The starting design is a 63-residue minibinder that lays two helices against a largely helical face of its target, a YODA-like mitogen-activated protein kinase kinase kinase from rosids, possibly represented by just one domain.

Target sequence: MCAVKEVTLFSDDPKSMESAKQFMQEIHLLSRLQHPNIVQYYGSETVDDKLYIYLEYVSGGSIHKLLREYGQFGELVIRSYTQQILSGLAYLHAKNTLHRDIKGANILVDPNGRVKLADFGMAKHVSLEIITIWYPLYLHLS

Starting design: QKKKKIKQIKILKIEFIKIFQFFAEQLLKSNDKNPENKKPKLQRLMRIMAKQFPKIAKKILKQ

Here is the predicted structure of the unmutated complex.
């Protein structure tokens, strides 16, 4: 089972154009990322005028939704979620990527308590010019 | 390369503060029948979350 995002590619509507731009940015960034705490990208395709993104399905929902349903989290849950969020962010930053829209709605949790950072439409690749210019085979020195 | 890792930790700290603010805001919005419990809940949240940051910062420095 996977989640599907859909956007119309060729529209005169400014909101649709901005969504398509963010969508393409999300594909570009997510396709290069693989981490236990980041929503996995499975692929994308264009059918007619629509672009589809296939992503890991996270059935537990967002931290925002869970807080509304349960009111508050216990100490062990907060500790686990904080540790996992930081792990995912550290991975992104090591890949010169900033999420830029981290909020409870974009932090998902699966039924096993595994945290997944999602919604990379606002994300930005922060490339170090030295790495990008001098080492075209690598986006980050290893 | 220590400069790069220190920069990573600084950027991570900015995002960590945003995550703390989110949890704190949601904690304060909950309908607690005793509103005087808000300060102890925030102190507990700060204690729990603040302890996690040094752990990940140490990992970054070791990489």
């Amino acid at each position: 089972m996977c989640a599907v995002k859909e956007v119309t590619l060729f529209s005169d509507d400014p909101k649709s154009m901005e969504s398509a731009k963010q969508f393409m940015q999300e594909i570009h960034l997510l396709s290069r990322l693989q981490h236990p705490n980041i929503v996995q990208y499975y692929g994308s395709e264009t059918v007619d005028d629509k672009l589809y993104i296939y992503l890991e399905y996270v059935s537990g929902g967002s931290i925002h939704k869970l807080l509304r349903e349960y009111g508050q989290f216990g100490e062990l849950v907060i500790r686990s979620y904080t540790q996992q969020i930081l792990s995912g962010l550290a991975y992104l930053h090591a890949k010169n990527t900033l999420h830029r829209d981290i909020k409870g709605a974009n932090i998902l949790v699966d039924p096993n308590g595994r945290v997944k950072l999602a919604d990379f439409g606002m994300a930005k690749h922060v490339s170090l010019e030295i790495i990008t210019i001098w080492y075209p085979l690598y986006l980050h020195l290893s | 390369q220590k400069k790069k890792k220190i920069k990573q930790i600084k950027i991570l700290k900015i995002e960590f503060i945003k995550i703390f603010q989110f949890f704190a805001e949601q904690l304060l919005k909950s309908n607690d029948k005793n509103p005087e419990n808000k300060k102890p809940k925030l102190q507990r949240l700060m204690r729990i979350m603040a302890k996690q940051f040094p752990k990940i910062a140490k990992k970054i420095l070791k990489q």

The binder's first helix runs from the target's Leu128 and Ala94, past Leu89, Leu86 and Ile85, to Ile63 and Leu67. Its second helix follows the target from Glu75 to Ala90. All structures here are computed, and every change in binding reflects a model's assessment of the interface, not a measurement. Each mutant is made from the working design, the best so far, and a swap is carried forward only if it improves on that design.

The first mutant changes Arg44 to Val, in the second helix, where the arginine forms a salt bridge with the target's Glu75. It is predicted to bind far worse, and no reliable placement emerges. Valine cannot pair with the carboxylate, and its β-branched side chain suits helices poorly; either could contribute.

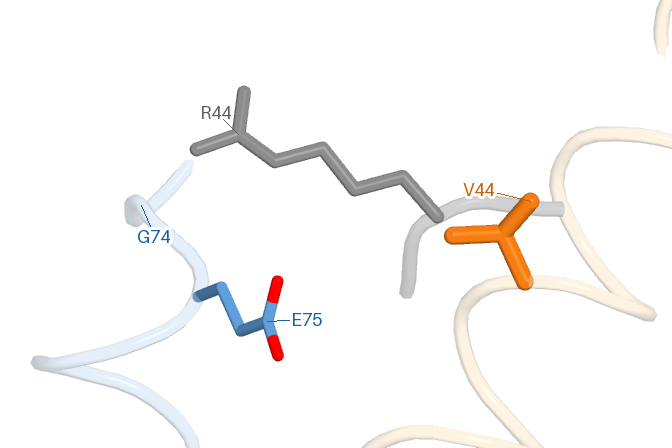
Arg44 to Val near the target's Gly74 and Glu75, with the old side chain gray, the new one orange and target residues blue. Throughout, dashed lines are the polar contacts of just the one model drawn; the description keeps to bonds found in a majority of the models.

In the first helix, Glu15 to Val replaces a side chain that rests against the target's Leu89. The modelled hold is far looser, with no dependable pose. A hydrophobic neighbour evidently does not guarantee that a hydrophobic residue will fit, and valine's branching close to the backbone may be awkward here.

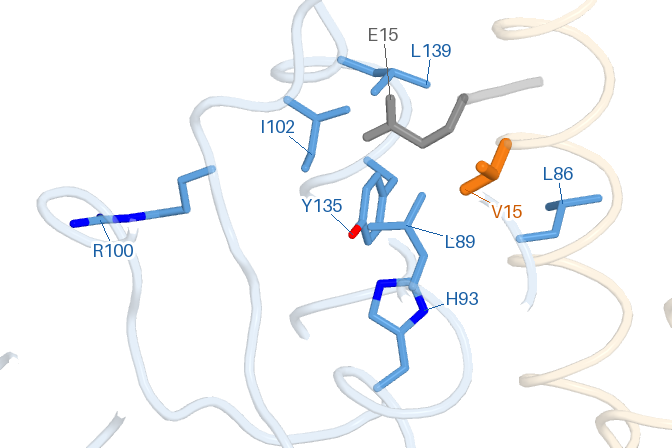
Glu15 to Val, with target residues including Leu89, His93 and Tyr135.

Ile56 to Trp alters a second-helix residue lying against the target's Leu86 and Ala90. Predicted affinity falls steeply, and the binder's position becomes uncertain. The indole ring is probably too large for the space between the helices.

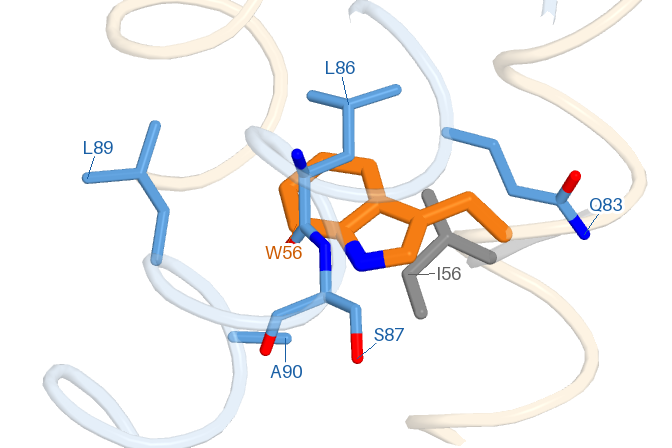
Ile56 to Trp, laid onto the earlier pose beside the target's Leu86, Ser87 and Ala90.

Phe16 to Asp exchanges a first-helix ring that touches the target's Leu86. After this swap, the binder is expected to hold more loosely than the working design. The aspartate still meets Leu86, but in a different pose, plausibly because a charge is costly to bury against leucine.

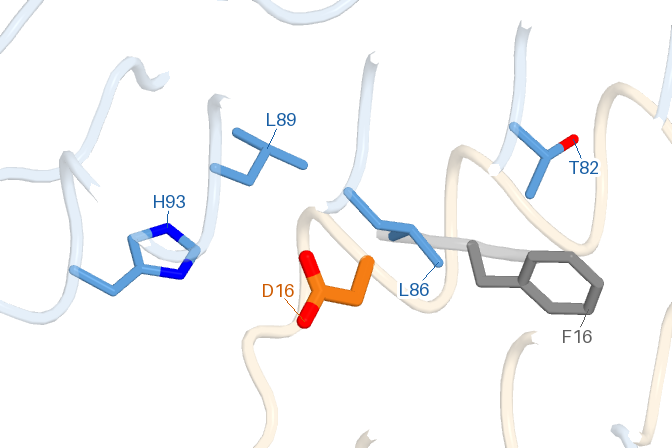
Phe16 to Asp, with the target's Thr82, Leu86, Leu89 and His93.

Farther along that helix comes Phe22 to Met, where the ring contacts the target's Ile63, His64, Leu67 and Gly104. In predicted binding, the mutant is far superior, and it becomes the working design. Methionine keeps Ile63 and Gly104, leaves His64 and Leu67, and reaches Lys103 and the strand residue Ile107. The binder's Ile19 gains the target's Leu86 as Phe16 loses it, and Phe23 gains Tyr81. A flexible, unbranched chain seems to enter this recess more easily than a rigid ring, letting its neighbours settle.

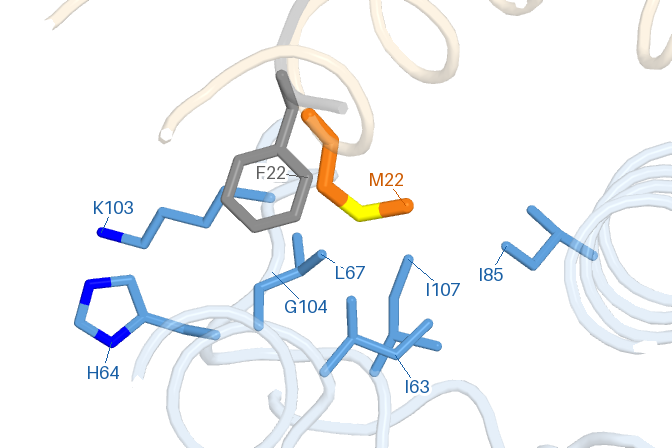
Phe22 to Met among the target's Ile63, His64, Leu67, Lys103, Gly104 and Ile107.

Glu15 to Gly removes a side chain that now touches the target's Leu89 and Tyr135 and hydrogen-bonds to the latter. This mutant is predicted to bind worse. Glycine only grazes Leu86 and Leu89, and the pose shifts: the binder's Lys18 gains the target's Ile102, while Lys4, Gln8 and Leu12 lose Leu128, Ala94 and Leu89, respectively. Glycine's flexibility may weaken the helix.

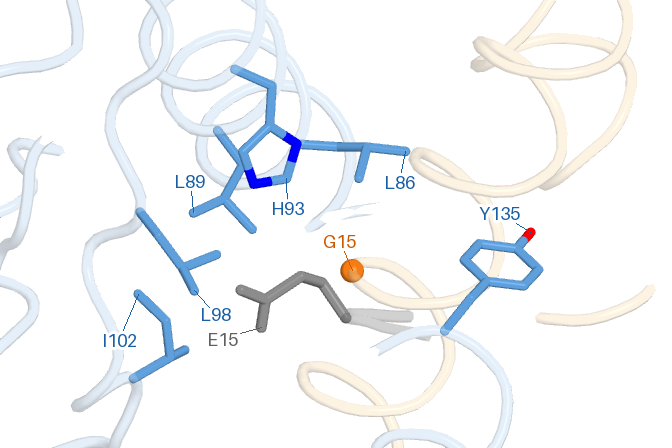
Glu15 to Gly, with target residues including Leu86, Leu89 and Tyr135.

Glu15 to Ser shortens the same side chain, again starting from its contacts with the target's Leu89 and Tyr135. The computed hold is neither tighter nor looser, and glutamate stays. Serine makes only glancing contacts, and the pose shifts with the same losses seen for glycine. The hydrogen bond to Tyr135 therefore looks dispensable. Across these swaps, the position seems to prefer a polar side chain that a helix can accommodate.

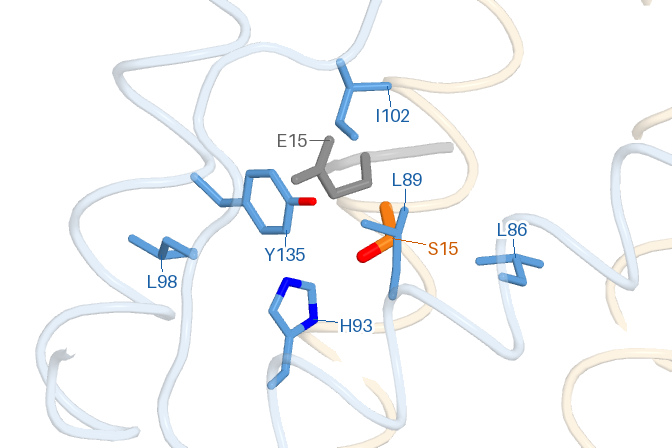
Glu15 to Ser, with target residues including Leu89, His93 and Tyr135.

Pro54 to Asn changes a second-helix residue with no lasting target contact. Predicted affinity climbs, and this mutant becomes the working design. Asparagine makes no lasting contact either, but its surroundings adjust. The binder's Phe16 regains the target's Leu86, Phe23 adds Ile78 and Gln52 adds Gln83, while Ile19 loses Leu86, Met22 loses Lys103 and Ile60 loses Ala90. Proline lacks the amide hydrogen needed for helical bonding, so replacing it may let the helix seat better.

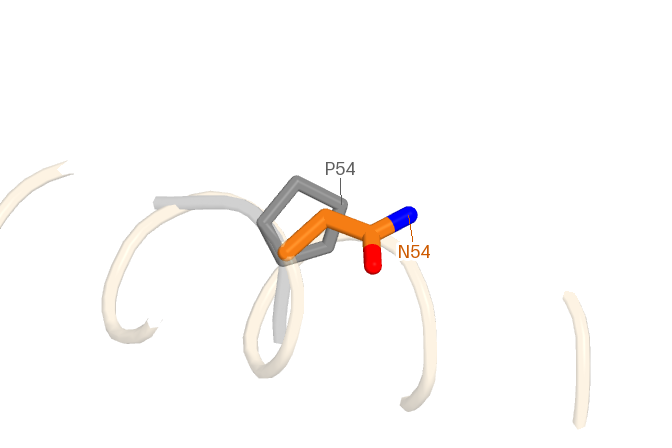
Pro54 to Asn, with no target residue close enough to be drawn.

Lys18 to Ile replaces a first-helix residue that only brushes the target's Ile102 and Tyr135. The mutant is expected to hold about as tightly as the working design and is set aside. Isoleucine reaches the target's Leu139, and the binder's Lys7 and Ile11 gain Thr132, with Ile11 also meeting Tyr135. These additions may be too peripheral to matter.

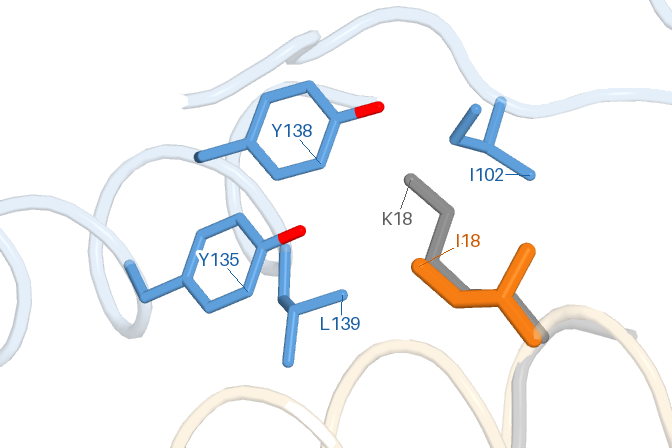
Lys18 to Ile, with the target's Ile102, Tyr135, Tyr138 and Leu139.

Ile56 to Leu reshapes a side chain now lying against the target's Leu86 and Ser87. Predicted binding is on par with the working design, which keeps isoleucine. Leucine retains only Leu86. Together with the earlier tryptophan result, this suggests that size matters more than exact branching.

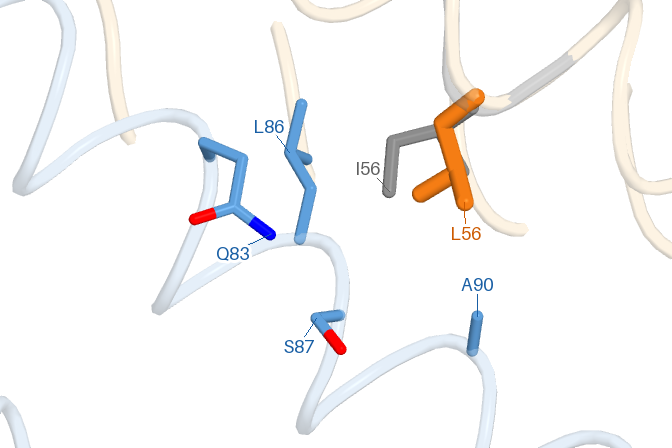
Ile56 to Leu, with the target's Gln83, Leu86, Ser87 and Ala90.

Arg44 to Leu acts on the residue that still forms a salt bridge with the target's Glu75. The mutant is predicted to bind about the same, and arginine stays. Leucine has no steady target contact, so the bridge appears unnecessary in this design. Valine may have suffered from its poorer fit to a helix, but it was tested in the starting design, which could have depended more on the bridge.

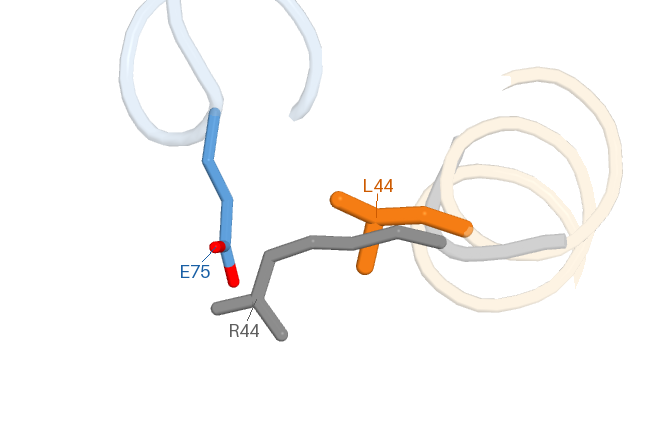
Arg44 to Leu beside the target's Glu75.

Leu12 to Ser changes a first-helix residue nestled against the target's Leu86, Leu89 and Ala90. The modelled hold is far looser, and no trustworthy arrangement is found. A small hydroxyl side chain presumably leaves this hydrophobic patch unfilled.

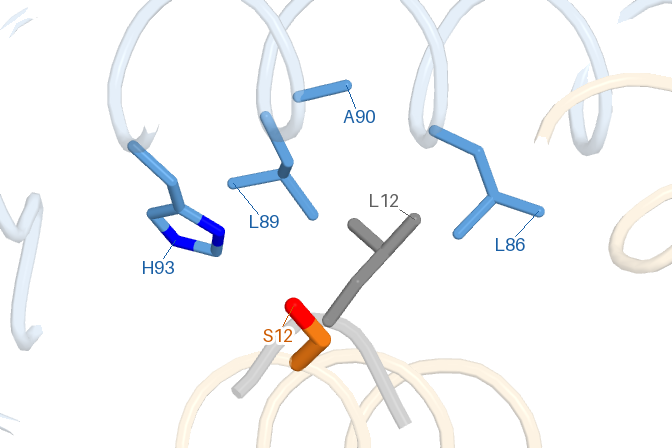
Leu12 to Ser, laid onto the earlier pose beside the target's Leu86, Leu89, Ala90 and His93.

Ile19 to Leu modifies the first helix where it meets the target's Ile85. Predicted affinity is preserved, and the swap is not adopted. Leucine keeps Ile85 and adds Leu86, while the binder's Met22 loses the target's Gly104. Either aliphatic shape seems adequate.

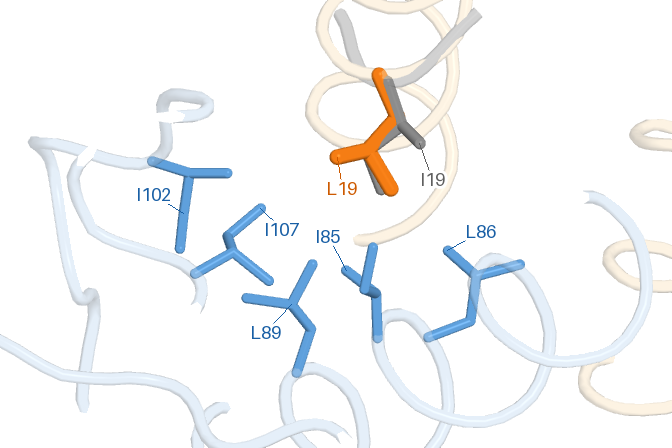
Ile19 to Leu, with target residues including Ile85, Leu86 and Ile107.

Gln26 to Ser shortens a first-helix side chain that lies against the target's Leu67 and the loop residue Gly71. The binder is expected to hold about as tightly as before, so glutamine remains. Serine hydrogen-bonds to the backbone of Gly71, perhaps offsetting the lost packing.

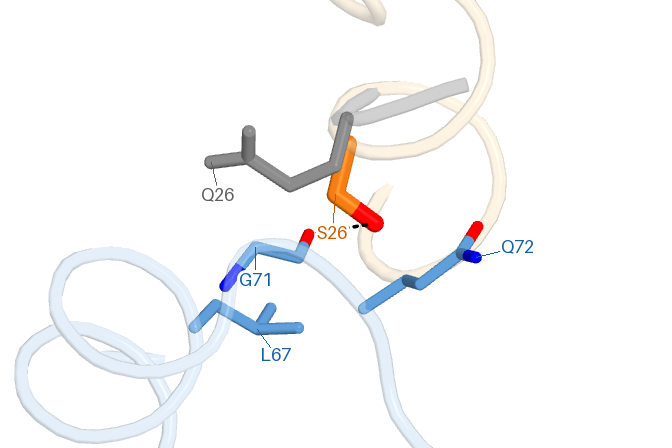
Gln26 to Ser, with the target's Leu67, Gly71 and Gln72.

In the second helix, Phe53 to Asn replaces a ring resting on the target's Leu86. In predicted binding, the mutant is far inferior. Asparagine finds no steady partner and the pose shifts. The binder's Leu12 loses Leu86 and, along with Gln8 and Glu15, engages the target's His93. The ring probably helps hold both binder helices around Leu86.

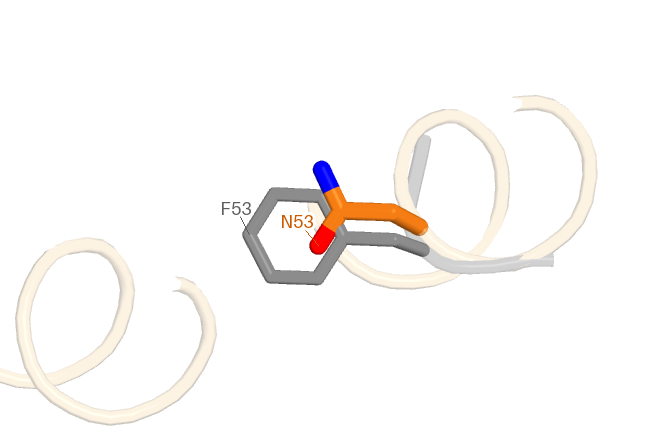
Phe53 to Asn, with the old binder laid onto the new pose and no target residue close enough to be drawn.

Phe23 to Gly removes a first-helix ring surrounded by the target's Ile63, Phe73, Ile78 and Tyr81. This mutant is predicted to bind worse. Glycine keeps none of those contacts, and the binder's Met22 and Gln52 lose the target's Ile107 and Gln83, respectively. New contacts from Leu12 and Glu15 to the target's His93 apparently cannot make up for an emptied pocket and a more flexible helix.

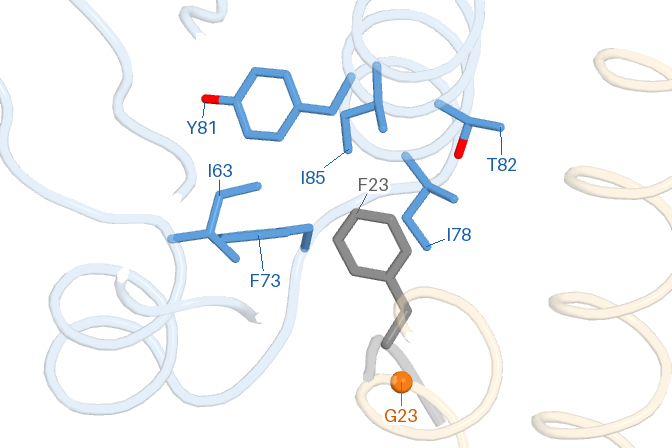
Phe23 to Gly, with target residues including Ile63, Phe73, Ile78 and Tyr81.

Leu12 to Tyr enlarges the side chain that sits against the target's Leu86, Leu89 and Ala90. The computed hold is far looser. In a shifted pose, tyrosine meets the target's His93, Leu98 and Val126 and hydrogen-bonds to the His93 backbone, while the binder's Leu45 loses the target's Ile78. Since serine also fares badly, the original patch seems to need a nonpolar group of about leucine's size.

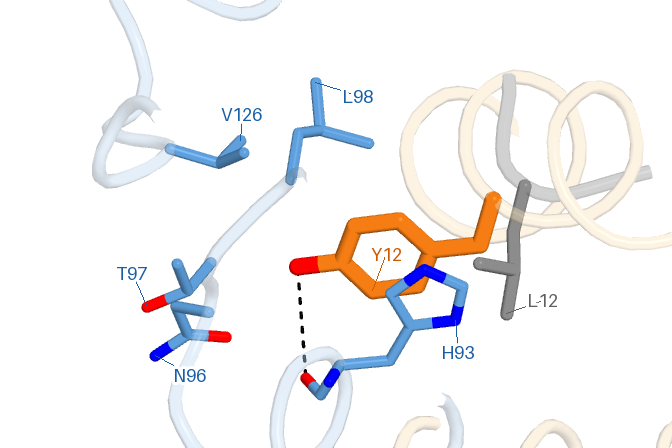
Leu12 to Tyr, with the old binder laid onto the new pose near the target's His93, Leu98 and Val126.

Early in the first helix, Lys7 to Tyr replaces a residue that just skims the target's Glu129. Predicted affinity holds steady, and lysine stays. The ring rests on the target's Thr132, a contact probably too exposed to add much.

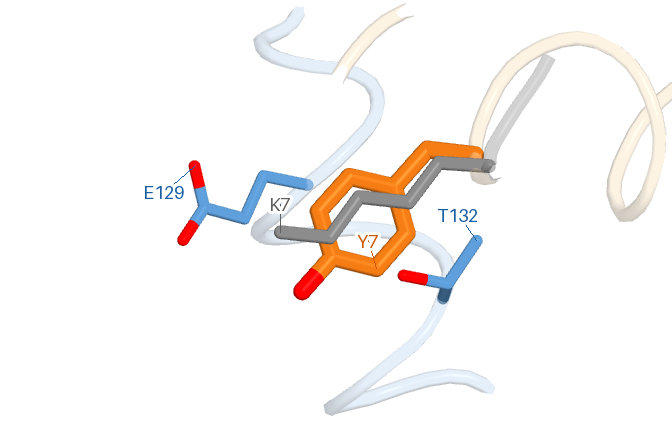
Lys7 to Tyr, with the target's Glu129 and Thr132.

Gln52 to Glu puts a charge on a second-helix residue touching the target's Arg79, Thr82 and Gln83. The mutant is expected to hold about as tightly as the working design and is not kept. Glutamate preserves those contacts, though the binder's Ile56 loses the target's Ser87. No salt bridge to Arg79 appears, so the shape the two side chains share may matter more than charge.

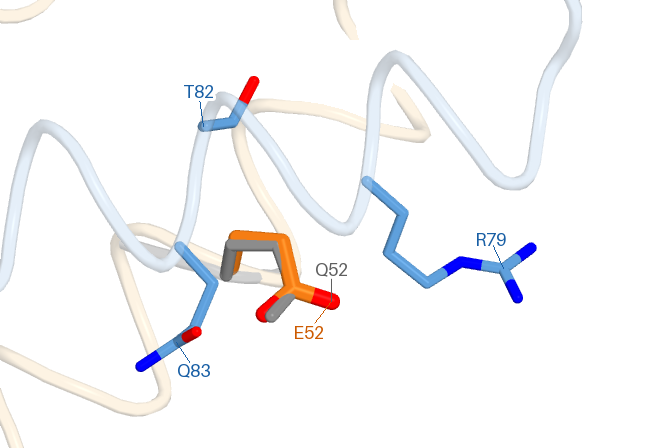
Gln52 to Glu, with the target's Arg79, Thr82 and Gln83.

The best design overall carries Phe22 to Met and Pro54 to Asn. It is predicted to bind far better than the starting design, with a confidently modelled interface.

Final design: QKKKKIKQIKILKIEFIKIFQMFAEQLLKSNDKNPENKKPKLQRLMRIMAKQFNKIAKKILKQ

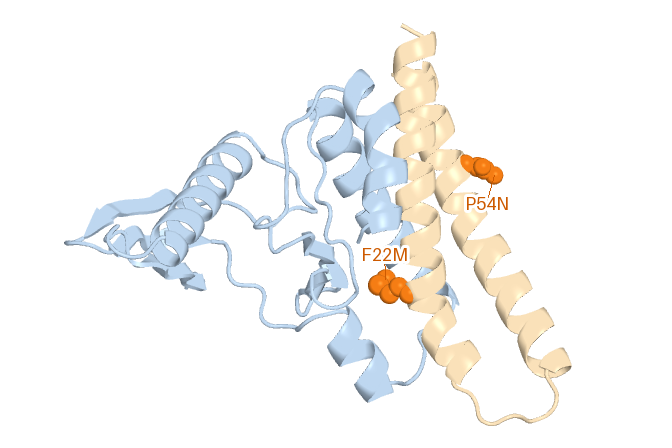
The final complex, with the target pale blue, the binder pale orange and the side chains that differ from the start shown as orange spheres.

Against this target, the predictions favor well-fitted hydrophobic side chains around its Leu86: leucine at binder position 12, phenylalanine at 16 and 53, and isoleucine or leucine at 19 and 56. They also favor methionine at 22, reaching the target's Ile63, Gly104 and Ile107, and phenylalanine at 23, filling the pocket by Phe73 and Tyr81. In the binder's second helix, asparagine does better than proline at 54 despite making no steady contact.

The predictions leave more freedom at binder positions 7, 18, 26 and 52, where the new contacts or charge tested bring no clear gain. Position 15 accepts glutamate or serine, and 44 accepts arginine or leucine in the improved design. They argue against small polar or charged replacements in the hydrophobic centre, large rings at 12 or 56, glycine at 15 or 23, and, at least in the starting design, valine at 15 or 44.